Engineer: The target is a PqqD family peptide modification chaperone from Bacteroidota: MVGFFQRRRILKNTSALDLIPIRIHEHIIADNGNVTILVPKFKNERFSRFFIPANRSKFISIFLDEPGTAVWLAMDGTKSVGTICKELSESLGEKIYPAEERVVKFLSGLYHNKHITFRQIE

The starting design is a 65-residue minibinder: QKKLRLELRRSKDGGFGPVRYPIDDDIPKSEIREFLFREFQALGADDPEVRRSYIEASELVDAWQ

Modelled complex:
Amino acid sequence: MVGFFQRRRILKNTSALDLIPIRIHEHIIADNGNVTILVPKFKNERFSRFFIPANRSKFISIFLDEPGTAVWLAMDGTKSVGTICKELSESLGEKIYPAEERVVKFLSGLYHNKHITFRQIE
Amino acid sequence: QKKLRLELRRSKDGGFGPVRYPIDDDIPKSEIREFLFREFQALGADDPEVRRSYIEASELVDAWQ
């Protein structure tokens, strides 16, 4: 329900395919070649400041699969969602088909959990 | 180093394959549950497979350590 109203609002003003996604977290490449997104921990800052040893992990990791990796890496801050869909359809074919529907759903999830933003929305 | 491995799965039509979260053993369970719930909502709380995998992941968190 919430995503439906937000998607509808976005489509009213700007097509989802015209949005330019922007990564807001760091990532690494895992051994299997797939992206791992490094999400800063959701800790109570007053407790964290005083008691976390320097060697503790500061991130929660999100492992992406092959198509998710391709979408994440395609976000260079200049390409629209539509451009990303076109390029990845050429390189991944059936693995991402139907690209526009699947990429938009994937990016919508990342946006709602604040793992990406869009240049036009911020 | 010991990690709790959580997974949320989507229906075939809901997007890409499963999303996996290796959780370090130094994260409090309350923070893990909060993070997992937010991810569950973002993936589509009305997707039956997302809900099923969320329940499974929550049980793993409850049993952790």

Where do they meet?

Analyst: The binder's second strand lies along target strand Phe59 to Phe63. A binder loop sets Phe16 into a largely hydrophobic pocket among the target's helices, and the binder's first helix reaches target Ile60, Ile62, Asn113 and His115. Every structure and binding effect here is computed by a predictive model, not measured.

Engineer: What does Arg20→Val + Tyr21→Thr + Arg38→Leu do to the binder?

Analyst: Predicted binding is greatly reduced. In the starting design, Arg20 pairs its backbone with target Phe63 and rests against that residue, Tyr21 lies on target Ile62, and helix residue Arg38 has a backbone hydrogen bond with target Asn113. The variant cannot be placed reliably, and no single swap can be blamed. The start remains the baseline.

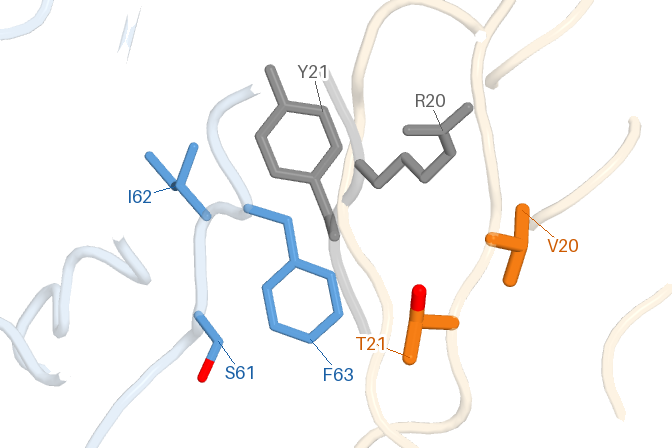
Arg20→Val + Tyr21→Thr on the earlier pose, with old side chains gray, new ones orange, and target Ser61, Ile62 and Phe63 blue. Each close-up shows one of several predicted models, with close polar atoms joined by dashes; only those that persist from model to model count as bonds in the text.

Engineer: And Arg20→Ala alone?

Analyst: It sharply reduces predicted binding, leaving no dependable pose. Alanine could still offer the backbone hydrogen bond to target Phe63, so the loss probably involves arginine's long side chain, which can lie across an aromatic ring.

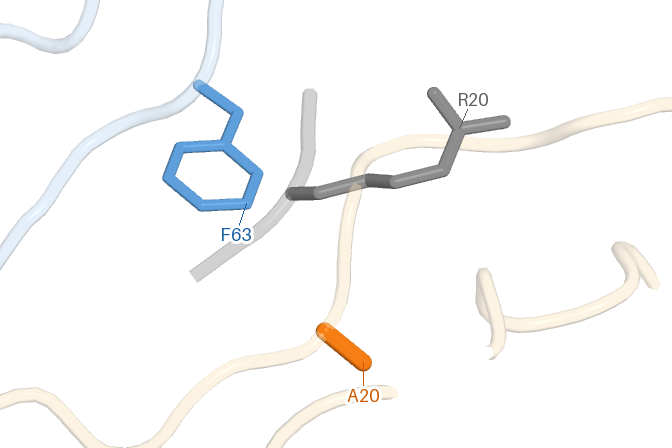
Arg20→Ala on the earlier pose, beside target Phe63.

Engineer: What about Pro22→Glu + Asp24→Leu, further along that strand?

Analyst: Predicted binding is greatly improved, and this becomes the baseline. Pro22 sits against target Ser61 and Phe63, whereas Glu22 keeps the Phe63 contact and pairs its backbone with Ser61. Proline lacks an amide hydrogen, so replacing it plausibly extends the strand pairing, though the swaps are not separated here. Leu24 gives up aspartate's hydrogen bond to target Ser57 and finds no lasting partner. Nearby, binder Ile23 gains contact with target Ile60, while binder Asp26 loses its salt bridge to target Lys41.

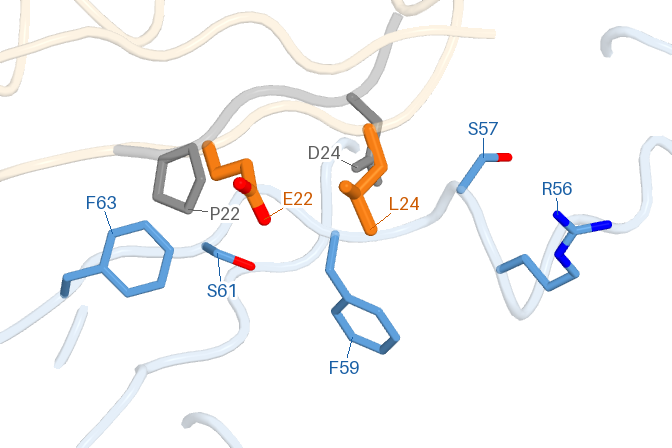
Pro22→Glu + Asp24→Leu, with target Ser57, Phe59, Ser61 and Phe63.

Engineer: How does Phe16→Asn + Glu22→Asp compare with that baseline?

Analyst: There is a large reduction in predicted binding, with no trustworthy placement. Baseline Phe16 nestles among target Pro67, Gly68, Val71, Ile96, Arg102 and Phe106, a space that small, polar asparagine would probably fill poorly. Aspartate also favors strands less than glutamate, which might disturb the pairing with target Ser61.

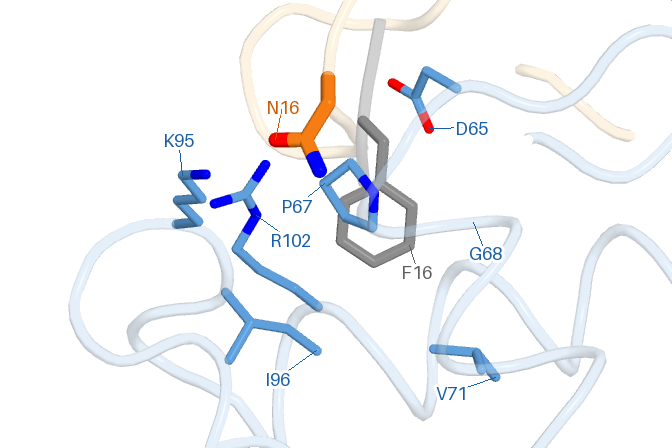
Phe16→Asn on the earlier pose, among target Pro67, Val71, Ile96 and Arg102.

Engineer: And Gly14→Leu + Glu22→Asn + Ile27→Asp?

Analyst: Predicted binding is strongly reduced, and no clear pose emerges. In the baseline, loop residue Gly14 only grazes target Arg102, Lys105 and Phe106, Glu22 pairs with target Ser61, and loop residue Ile27 leans on target Lys41 and Ile60. Leucine could restrict the loop, asparagine could weaken the strand, and aspartate puts a charge where a hydrophobic contact was. Any of these may contribute.

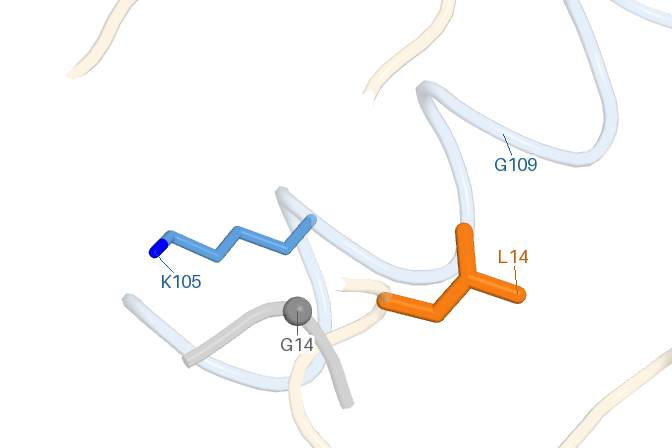
Gly14→Leu, with target Lys105 and Gly109.

Engineer: In the binder's first helix, what comes of Glu31→Phe + Glu39→Asp?

Analyst: The pair greatly reduces predicted binding. Position 31 stays marginal, brushing target Ile60 instead of Lys41 and Phe42. Glu39 hydrogen-bonds to target Asn113 and His115, but the shorter Asp39 keeps only Asn113. Lost reach may matter, although the swap at 31 could too. Binder Phe35 gains contact with target His115 without making up the difference.

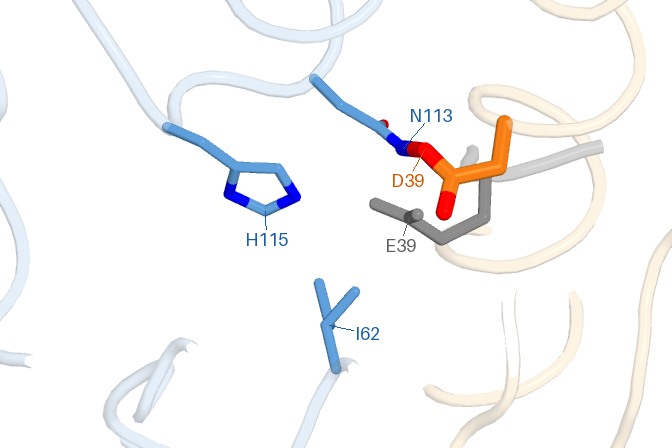
Glu39→Asp, with target Ile62, Asn113 and His115.

Engineer: What about Gly15→Pro + Asp26→Gly + Arg38→Phe?

Analyst: Predicted binding is improved, so all three enter the baseline. In the loop, Gly15's backbone hydrogen bond to target Arg102 gives way to proline resting against target Ile96 and Arg102. Asp26 has no stable partner, while Gly26 makes a backbone hydrogen bond with target Lys58. Phe38 turns a glancing contact with target Asn113 into a backbone hydrogen bond. Binder Asp13 also gains a backbone bond to target Arg102, and binder Ile27 shifts from target Ile60 to Lys58. Proline may steady one loop while glycine frees another, but the credit cannot be divided.

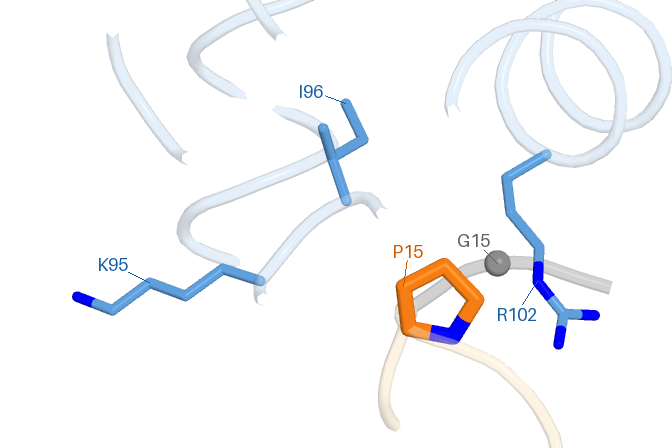
Gly15→Pro, with the old binder laid onto the new pose near target Lys95, Ile96 and Arg102.

Engineer: How does Asp13→Gly + Phe16→Glu + Ile23→Val fare?

Analyst: Predicted binding is heavily reduced, and the binder's position becomes uncertain. Glutamate would bring a charge into the pocket Phe16 occupies beside target Val71 and Phe106, which is probably costly. The other swaps might also disturb Asp13's backbone bond to target Arg102 and Ile23's contact with target Ile60.

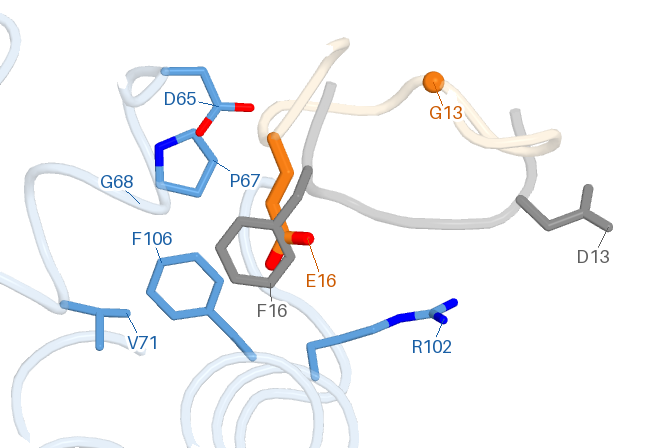
Phe16→Glu + Asp13→Gly on the earlier pose, with target Pro67, Val71, Arg102 and Phe106.

Engineer: And Phe35→Thr by itself?

Analyst: That swap reduces predicted binding by a wide margin. From the binder's helix, Phe35 covers target Ile60 and Ile62. The variant has no reliable pose, but threonine is presumably too small and polar to cover this hydrophobic face of the strand.

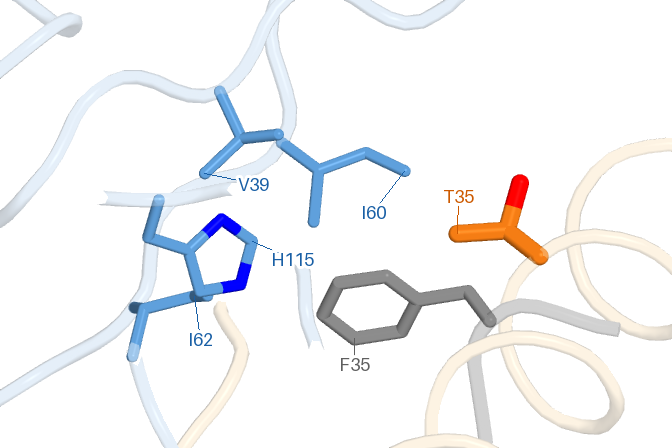
Phe35→Thr, with target Val39, Ile60, Ile62 and His115.

Engineer: What does Arg20→Ala do on the present baseline?

Analyst: Again predicted binding is greatly reduced, with no settled placement. Arg20 still pairs with and lies against target Phe63 in this baseline, and the gains elsewhere apparently do not make its side chain dispensable.

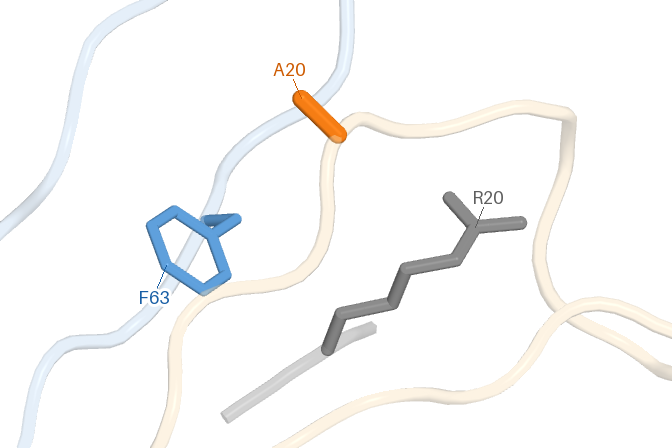
Arg20→Ala overlaid on the earlier pose, next to target Phe63.

Engineer: What about Gly17→His + Leu24→Tyr?

Analyst: The result is much reduced predicted binding. Loop residue Gly17 has a backbone hydrogen bond with target Asp65, which histidine hardly reaches. Tyr24, like leucine, only skims target Phe59. Binder Phe16 gains contact with target Ile96, but binder Asp13, Pro15 and Ile27 lose their links to target Arg102, Ile96 and Lys58, respectively. A side chain at 17 may reshape the loop, though that swap is not isolated.

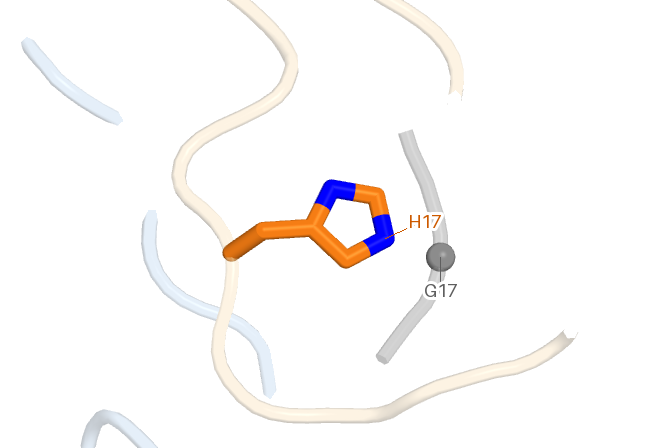
Gly17→His, with the old binder laid onto the new pose.

Engineer: And Phe16→Trp + Tyr21→Glu?

Analyst: Predicted binding is sharply reduced, without a credible pose. Tryptophan may be too bulky for Phe16's place between target Pro67, Val71 and Phe106, while glutamate removes the ring that lies on target Ile62.

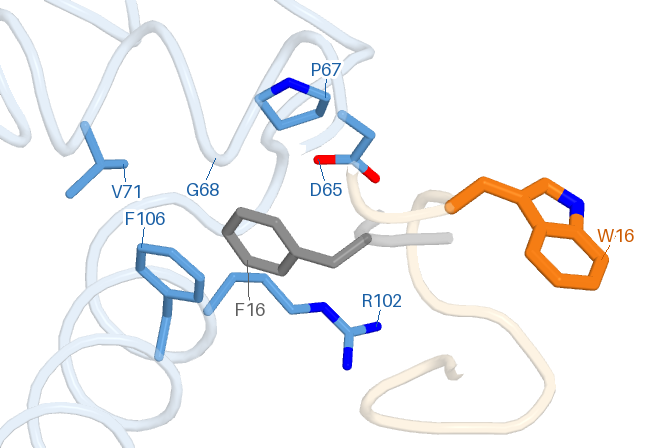
Phe16→Trp on the earlier pose, among target Pro67, Gly68, Val71 and Phe106.

Engineer: How about Phe16→Trp + Tyr21→Arg + Leu24→Val?

Analyst: This too greatly reduces predicted binding and leaves the pose unresolved. Leu24 has little contact with target Phe59 to lose, so suspicion falls on the pocket and on Tyr21's contact with target Ile62. Both charged replacements at 21 come with tryptophan at 16, so their effects remain entangled.

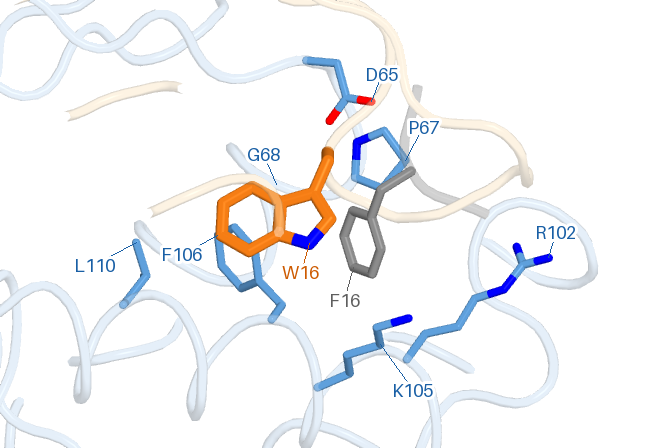
Phe16→Trp, with target Pro67, Arg102, Lys105, Phe106 and Leu110.

Engineer: What does Phe16→Tyr do alone?

Analyst: Predicted binding is strongly reduced, and the binder has no convincing placement. Tyrosine adds only a hydroxyl to the ring that sits against target Pro67, Gly68, Val71, Arg102 and Phe106. The pocket probably lacks room or a hydrogen-bond partner for it. A snug, nonpolar site would fit the asparagine, glutamate and tryptophan variants too.

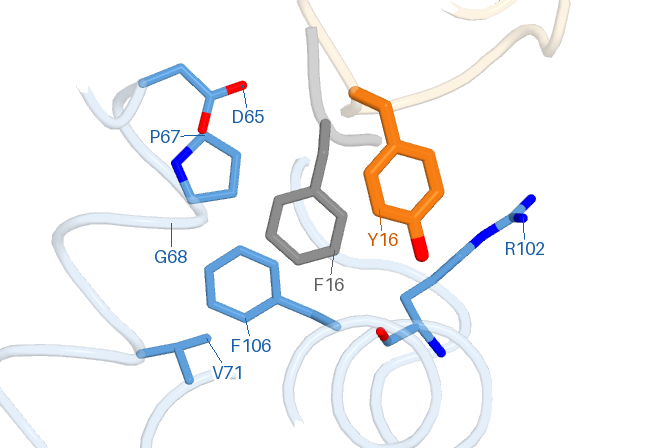
Phe16→Tyr on the earlier pose, with target Pro67, Gly68, Val71 and Phe106.

Engineer: And Phe35→Gln?

Analyst: A large reduction in predicted binding follows, with no dependable pose. Glutamine is longer than threonine but still polar, suggesting that target Ile60 and Ile62 need a broad hydrophobic partner and that length alone is insufficient.

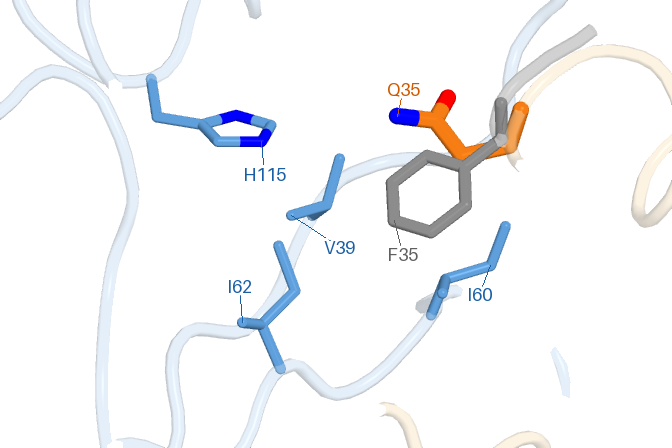
Phe35→Gln, with target Val39, Ile60, Ile62 and His115.

Engineer: What about Leu24→Asp?

Analyst: It improves predicted binding and joins the baseline. Where leucine merely brushes target Phe59, aspartate lies against target Lys58 and Phe59, pairs backbone to backbone with Phe59, and also hydrogen-bonds to that backbone through its side chain. A short polar group plausibly suits this end of the strand. Binder Arg10 gains a salt bridge to target Asp65, binder Pro15 moves from target Ile96 and Arg102 to Lys105 and Phe106, and binder Asp13 loses its bond to target Arg102. The swap restores the starting residue, so the earlier gain may have come despite leucine.

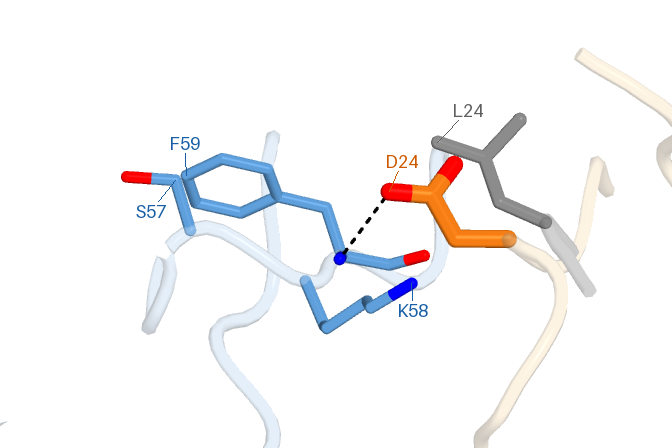
Leu24→Asp, with target Ser57, Lys58 and Phe59.

Engineer: Which variant ranks highest overall?

Analyst: This one, carrying Gly15→Pro + Pro22→Glu + Asp26→Gly + Arg38→Phe. Its predicted binding is greatly improved over the start, and its interface is modelled with confidence. Its sequence is: QKKLRLELRRSKDGPFGPVRYEIDDGIPKSEIREFLFFEFQALGADDPEVRRSYIEASELVDAWQ

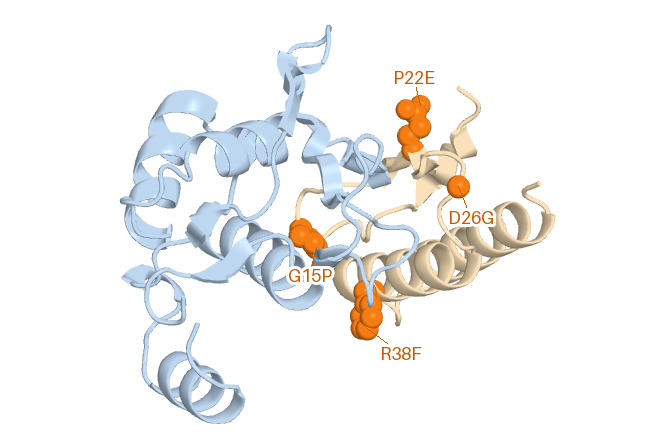
The whole final complex, with the target pale blue, the binder pale orange, and side chains that differ from the start as orange spheres.

Engineer: So what does this target want from a binder?

Analyst: The predictions favor phenylalanine at binder position 16, in the pocket by target Val71 and Phe106, and at 35, over target Ile60 and Ile62. They also favor a strand paired with the target's, with binder Arg20, Glu22 and Asp24 opposite target Phe63, Ser61 and Phe59. Position 20 appears to need a long side chain, 22 a backbone free to pair, and 24 a short hydrogen-bond acceptor.

With less certainty, since they change only in combination, the predictions support keeping binder Gly17 beside target Asp65, Tyr21 and Ile23 on the target's isoleucines, and Glu39 within reach of target Asn113 and His115. They argue against polar or larger residues at 16, polar residues at 35, and trimming Arg20.